# Editing a nanobody against a Mesorhizobium ACT domain-containing protein

Target, an ACT domain-containing protein from Mesorhizobium: MNAPAAGRQPGYRLLITVDKGMQAVMRVLDVLAQRSVMPETINIEQGPEALAITVTVREFAESEAASIACRLQTLVTTRTVNVTQIS

Starting nanobody, numbered sequentially along the chain: QVQLVESGGGLVQAGGSLRLSCAVSGRTFSRYAVGWFRQAPGKEREFVATISRSGSLILYADSVKGRFTISRDTAKNMVFLQMNSLKIEDTALYYCAVGTTLTVTRGGGGLDVDYWGQGTQVTVSS

Computed backbone of the complex, before any changes:
């Protein structure tokens, strides 16, 4: 808790758009669990045609965030994955 | 303020090759993913390729996979698009672009563009 802030590692926001249905959500969560990802936040919102799952992670290298995004895109229920660095 | 200057366009015969370059000005080049887009006359601008800031995520449109290669040189603030096996359908104005949000899609990708270059013309003749 008391670590100095110097040399901060980047965070990433993954916005995963998936087919409506809780099975699609569970597939995303399973990928995170299999990779031992400890998200800072997970938010799920229902839109008119799809679900939007927003996952924030901290202290990730870009290659790690990219690997997760590519793996999530292989899921049949995933429509898109947006990758944004957030600090 | 980021300025992008494309170069390397020109006239080439079908089956030939060109290498496009994009010089990116600004102190924050390393914060951006870089992409190439193209627009043929009468068509909407379309995604061609993007490379993430570290180079660890590279995405191509299906129409160019295996023929085009994107790369970046962070020391020189440069991005390149090597275009091989050019087809008449590749004729377009090619734009360099930068942004911080990449989209991974089935069979392709995208970039939320923050800044665009002015474009360089590529014309492929038979």
């Amino acid at each position: 808790m008391n670590a100095p802030a110097a040399g901060r590692q980047p965070g990433y926001r993954l916005l995963i758009t998936v087919d409506k249905g809780m099975q699609a959500v569970m597939r995303v969560l399973d990928v995170l669990a299999q990779r031992s990802v400890m998200p800072e936040t997970i938010n799920i919102e229902q839109g008119p045609e799809a679900l939007a799952i927003t996952v924030t992670v901290r202290e990730f290298a870009e290659s790690e965030a990219a690997s997760i995004a590519c793996r999530l895109q292989t899921l049949v229920t995933t429509r898109t994955v947006n990758v944004t660095q957030i600090s | 303020q980021v300025q992008l200057v494309e170069s390397g366009g020109g006239l080439v015969q079908a089956g030939g090759s060109l290498r496009l370059s994009c010089a990116v000005s600004g102190r924050t080049f390393s914060r951006y993913a870089v992409g190439w887009f193209r627009q043929a006359p009468g068509k909407e601008r379309e995604f061609v390729a993007t490379i993430s800031r570290s180079g660890s995520l590279i995405l191509y449109a299906d129409s160019v996979k295996g023929r085009f290669t994107i790369s970046r040189d962070t020391a020189k603030n440069m991005v390149f698009l090597q275009m091989n096996s050019l087809k008449i359908e590749d004729t377009a104005l090619y734009y360099c672009a930068v942004g911080t949000t990449l989209t991974v899609t089935r069979g392709g990708g995208g970039l939320d563009v923050d800044y665009w270059g002015q474009g360089t013309q590529v014309t492929v003749s038979s």

All structures and effects on binding described here were computed, not measured, and may be mistaken.

## R106->E

Predicted affinity for the R106->E variant fell sharply from that of the parent sequence, the best design so far. In the binder's CDR3, R106 had hydrogen bonded to the backbone of target L75 and V76. Glutamate cannot donate hydrogen bonds to backbone carbonyls, which may explain why the design had no reliable pose.

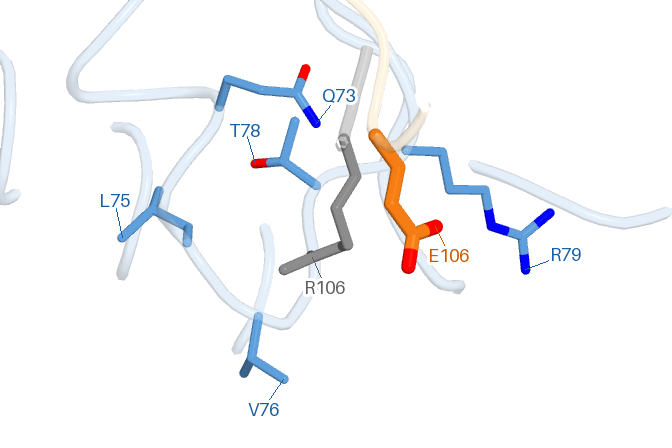
R106->E near target L75 and V76, with the old side chain in gray, the new one in orange and target residues in blue. The close-ups each come from a single predicted structure, whose polar contacts are dashed; only those that persist from model to model count as bonds in the text.

## L102->I

With L102->I in CDR3, modelled affinity was essentially unchanged, and the edit was not kept. Both residues made the same backbone-to-backbone hydrogen bond with target V83, an interaction that requires no particular side chain. Binder T103 gained packing on target N82, to no evident benefit.

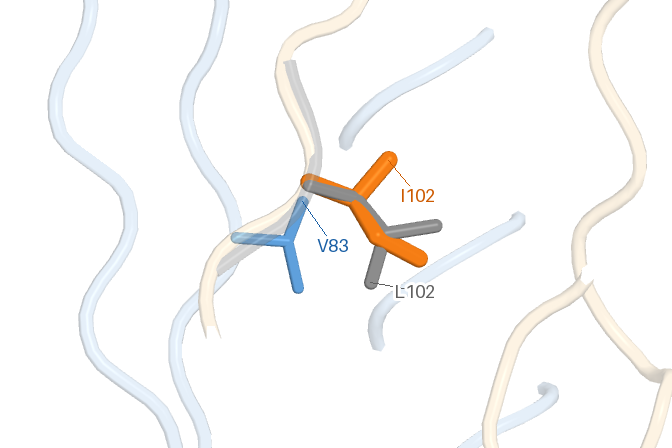
L102->I beside target V83.

## S56->G + T105->S

In the S56->G + T105->S variant, predicted binding was weaker than in the parent sequence. Binder S56, in CDR2, had rested against target S63, while T105, in CDR3, had only grazed target Q73 and T80. Both edits removed side-chain atoms and the pose became uncertain, but this design alone could not apportion the loss.

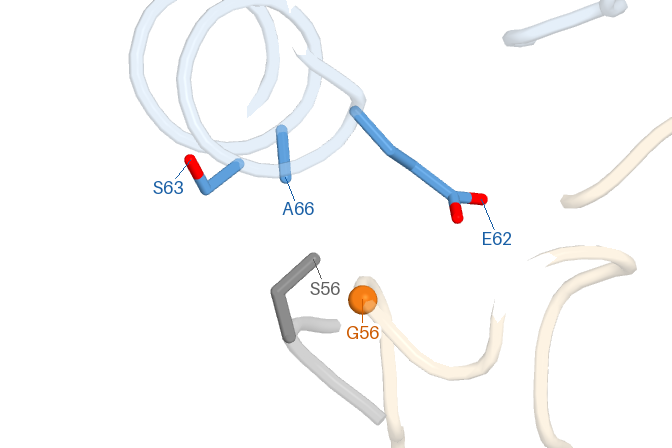
S56->G with target E62, S63 and A66.

## T101->I

T101->I made a likely much poorer binder, with no dependable placement on the target. In CDR3, T101 had packed against N82 and hydrogen bonded to T84 on a target strand. Isoleucine keeps the branched shape but is larger and lacks the hydroxyl, so this site probably favored a small polar residue.

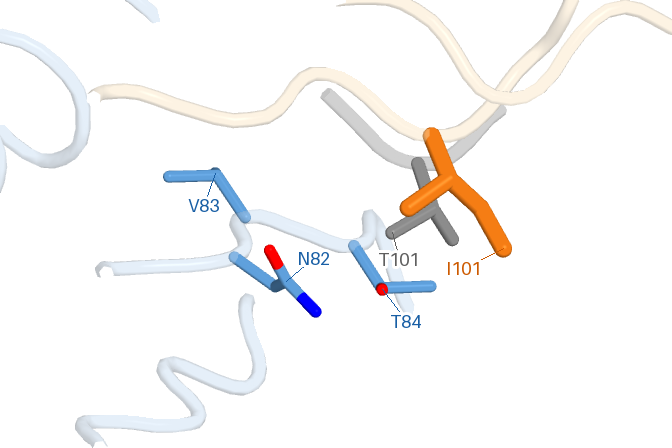
T101->I alongside target N82, V83 and T84.

## L57->Y

Predicted affinity dropped steeply for L57->Y, and the complex could not be modelled with confidence. Binder L57, in CDR2, had lain against A66 on a target helix. Leucine suits that small nonpolar surface, whereas tyrosine's rigid ring and polar tip may have been hard to accommodate.

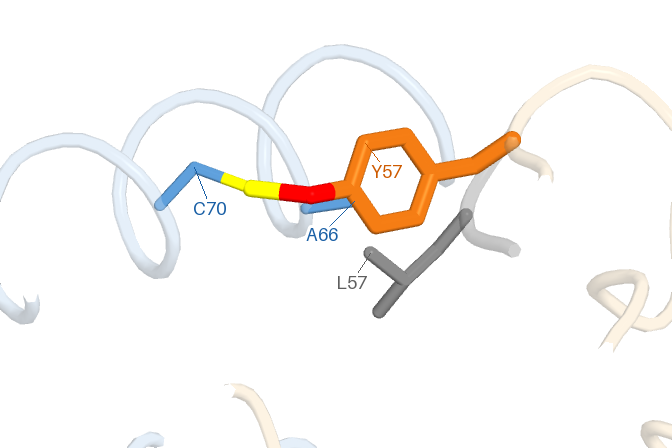
L57->Y near target A66 and C70.

## R106->Y

R106->Y lowered the computed affinity far below that of the parent sequence and left the pose unresolved. Tyrosine can donate a hydrogen bond, but it lacks arginine's charge and flexibility. Like glutamate, it apparently could not replace the bonds to the target backbone at L75 and V76.

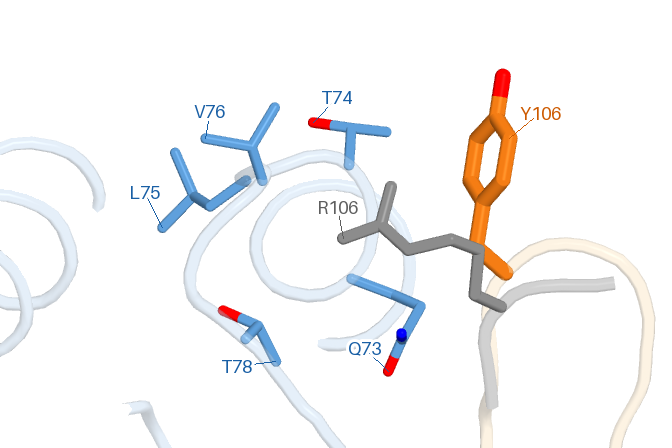
R106->Y with target Q73, T74, L75, V76 and T78.

## G55->I

In the G55->I variant, the modelled association was much weaker, and no convincing pose emerged. Binder G55 had only brushed target E62, so lost contacts did not explain the result. Glycine permits backbone angles that isoleucine resists, and the CDR2 turn may have depended on them.

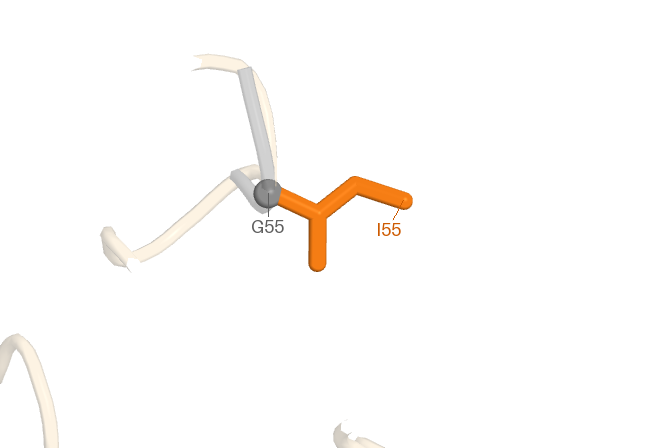
G55->I, with no target residue close enough to be drawn.

## S56->I + R106->G

S56->I + R106->G gave a likely far poorer binder than the parent sequence, without a trustworthy pose. One edit put a bulky hydrophobic group where serine had met target S63. The other removed the side chain that had reached the backbone of target L75 and V76. Either could have been responsible.

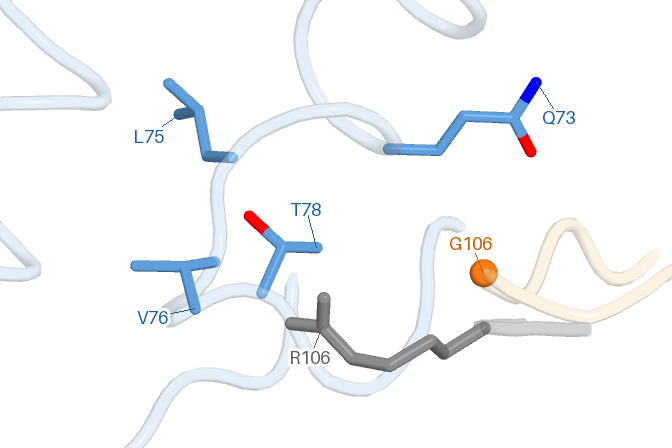
R106->G near target Q73, L75, V76 and T78.

## S56->D

Predicted affinity for S56->D went down markedly, and the binder's placement became doubtful. Aspartate replaced the neutral serine against target S63 with a negative charge close to target E62. Repulsion was a plausible contributor, as was disturbance of the CDR2 turn.

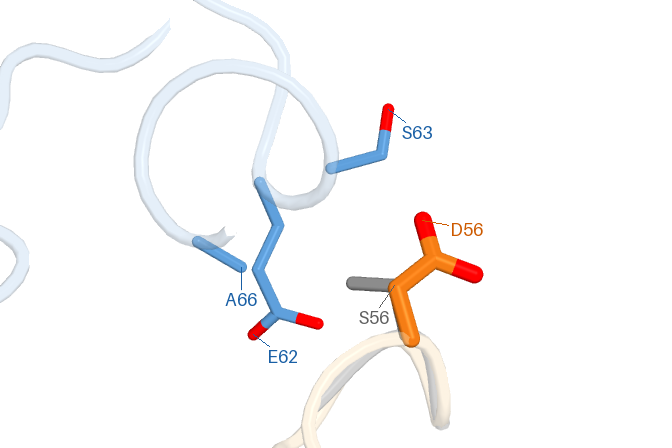
S56->D laid onto the parent sequence's pose, with target E62, S63 and A66.

## S56->G

S56->G on its own greatly reduced the computed affinity, again with no secure pose. Glycine added neither charge nor bulk, but it gave up the contact with target S63 and probably loosened the loop. Together with the aspartate result, this suggested that serine's small, neutral side chain was useful in itself.

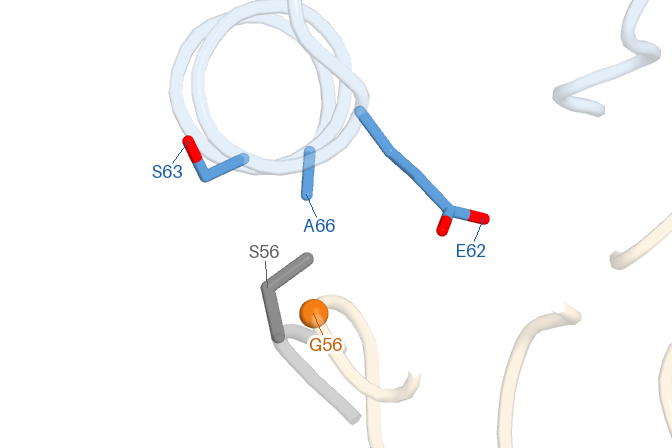
S56->G beside target E62, S63 and A66.

## S56->G + T100->R

In the S56->G + T100->R variant, binding was predicted to be weaker than in the parent sequence. Binder T100, in CDR3, had only skimmed target V83, T84 and Q85. The decline was smaller than with S56->G alone, as it had been when T105->S accompanied that edit. With the poses uncertain, contacts could not explain either difference.

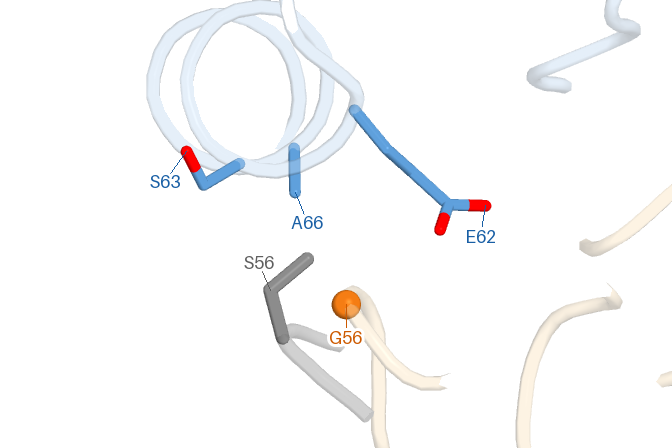
S56->G from the paired edit, with target E62, S63 and A66.

## V104->L

V104->L made a likely better binder and became the new parent sequence. In CDR3, V104 had packed on target Q73 and formed a backbone-to-backbone hydrogen bond with target V81. Leucine kept both and also packed against target A69, C70 and V81. Its extra reach appeared to fill a largely hydrophobic recess between helix and strand. Nearby, binder T101 gained packing on target T84, and binder T103 on target N82.

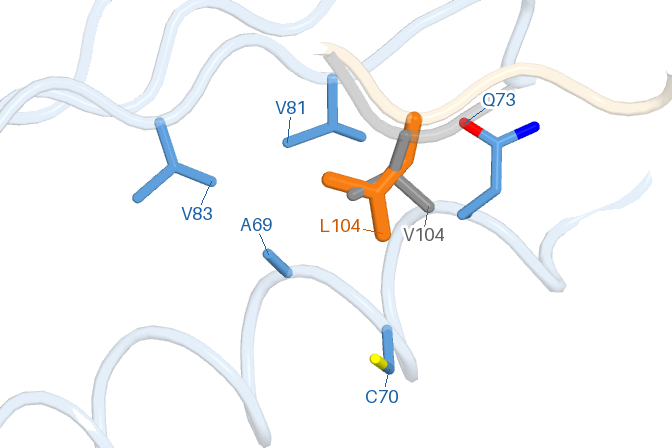
V104->L among target A69, C70, Q73, V81 and V83.

## L57->V

Predicted affinity for L57->V fell far below that of the new parent sequence, and no reliable pose was found. Valine is hydrophobic but shorter than leucine, and may not have reached target A66. Since tyrosine had also fared badly, the site seemed to select for size and shape.

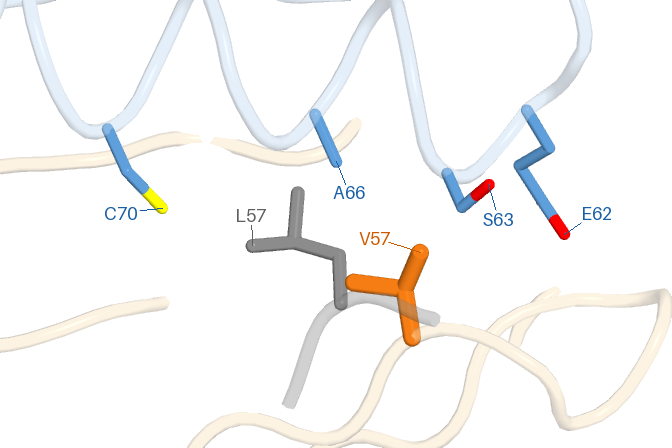
L57->V with target E62, S63, A66 and C70.

## L104->W

L104->W sharply lowered the modelled affinity and left the binder without a well-defined position. Leucine had fitted among target A69, C70, Q73 and V81. The broad indole ring probably exceeded that space, and could have pushed the binder's backbone away from its hydrogen bond with target V81.

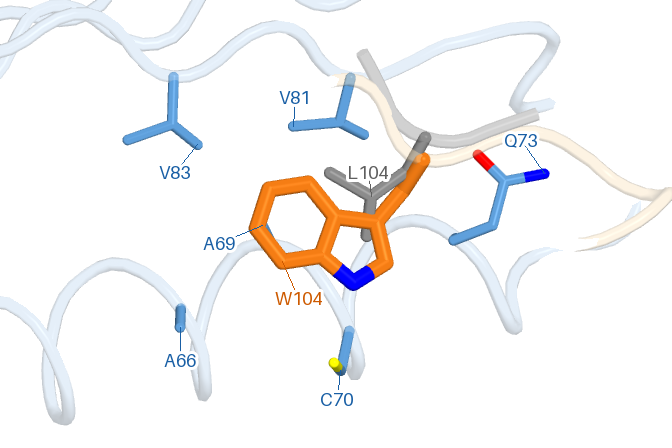
L104->W among target A66, A69, C70, Q73, V81 and V83.

## T105->I

In the T105->I variant, predicted binding was much stronger, and this design became the parent sequence. Threonine had made only glancing contact with target Q73, R79 and T80, whereas isoleucine packed against T80. Its branched shape suits an extended backbone, and its larger nonpolar surface could cover that threonine's methyl group. The same substitution had been costly at binder position 101, but here there was no hydrogen bond to the target to sacrifice.

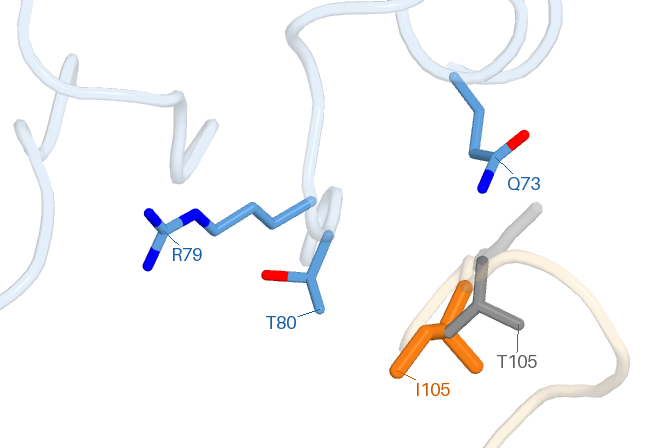
T105->I near target Q73, R79 and T80.

## T103->V

T103->V gave a likely poorer binder than the parent sequence. In CDR3, T103 had packed on target T80 and N82 and hydrogen bonded to N82. Valine, nearly identical in shape but without the hydroxyl, only lightly touched target V81 and N82, suggesting that the hydrogen bond had held this residue close. Elsewhere, binder S56 exchanged packing on target E62 for a hydrogen bond to it.

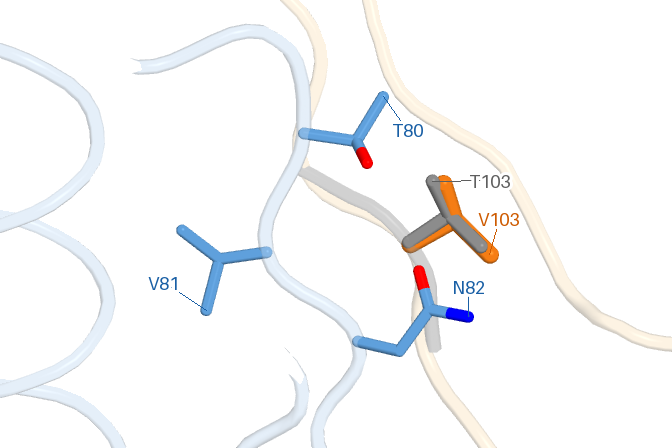
T103->V alongside target T80, V81 and N82.

## R53->W + L102->I

Predicted affinity for R53->W + L102->I went up, and both edits entered the parent sequence. In CDR2, R53 had made a backbone hydrogen bond to target E62 and packed on target Q85. Tryptophan lost that bond but spread across target Y12, E62, V83, T84 and Q85, a patch suited to a broad aromatic face. Binder S54 stopped packing on target E62, while I102 kept the backbone bond with target V83. Because L102->I had been neutral earlier, tryptophan was the likelier source of the gain, though it was never tried alone.

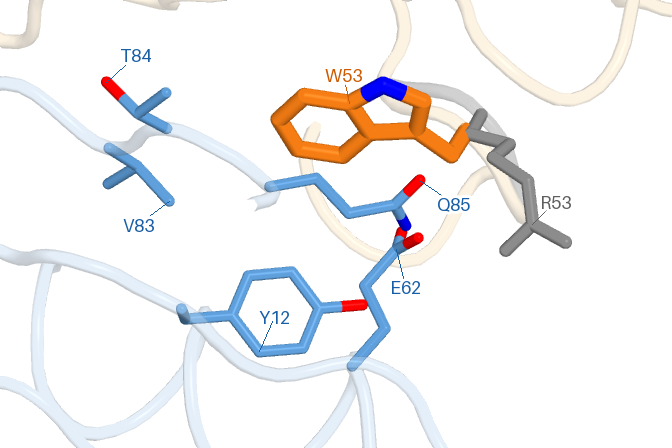
R53->W against target Y12, E62, V83, T84 and Q85.

## L104->G

L104->G cut the computed affinity severely, and the pose could no longer be trusted. Glycine could in principle still bond to the backbone of target V81, but had no side chain to pack against target A69, C70, Q73 and V81. An empty recess and a more flexible CDR3 were plausible causes.

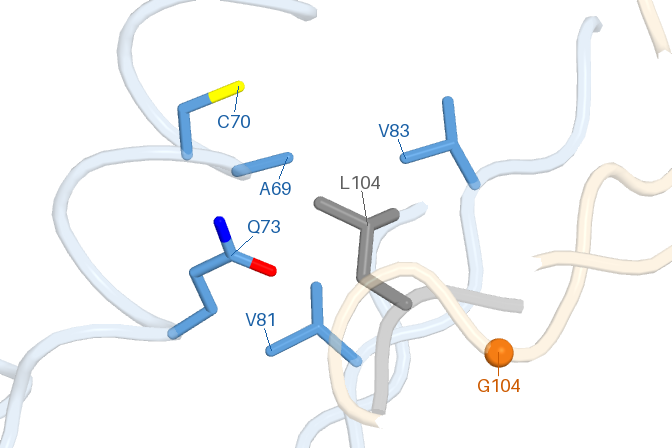
L104->G with target A69, C70, Q73, V81 and V83.

## The resulting design

The best design carried R53->W + L102->I + V104->L + T105->I. It was predicted to bind far better than the starting nanobody, with a confidently modelled interface.

Final sequence: QVQLVESGGGLVQAGGSLRLSCAVSGRTFSRYAVGWFRQAPGKEREFVATISWSGSLILYADSVKGRFTISRDTAKNMVFLQMNSLKIEDTALYYCAVGTTITLIRGGGGLDVDYWGQGTQVTVSS

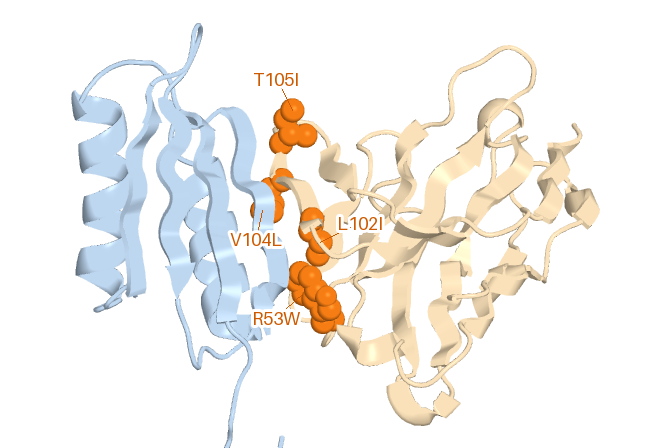
The whole final complex, with the target in pale blue, the binder in pale orange and side chains that differ from the start as orange spheres.

## What this target wants from a binder

The predictions favored a CDR3 that ran along the target's strand, with binder T100, I102 and L104 pairing backbone to backbone with target Q85, V83 and V81. Binder position 104 did best with leucine in the recess beside the helix: valine seemed to underfill it, and glycine and tryptophan fared far worse. Position 105 favored isoleucine against target T80, while position 102 accepted leucine or isoleucine.

Polar contacts mattered alongside this packing. The models favored threonine at binder positions 101 and 103, hydrogen bonding to target T84 and N82, and arginine at 106, which in the final design reached the backbone of target L75 and T78.

In CDR2, the predictions favored a run of small residues, binder S52, S54, G55 and S56, hydrogen bonding to target E62. Leucine at 57 covered target A66, and tryptophan at 53 probably helped by covering the patch around target Y12 and V83.

The changes to avoid, by these predictions, were bulk at binder position 55, glycine or a negative charge at 56, a shorter or aromatic residue at 57, and loss of the hydrogen-bonding side chains at 101, 103 and 106. Added hydrophobic surface was favored only where it appeared to have room and left those polar contacts in place.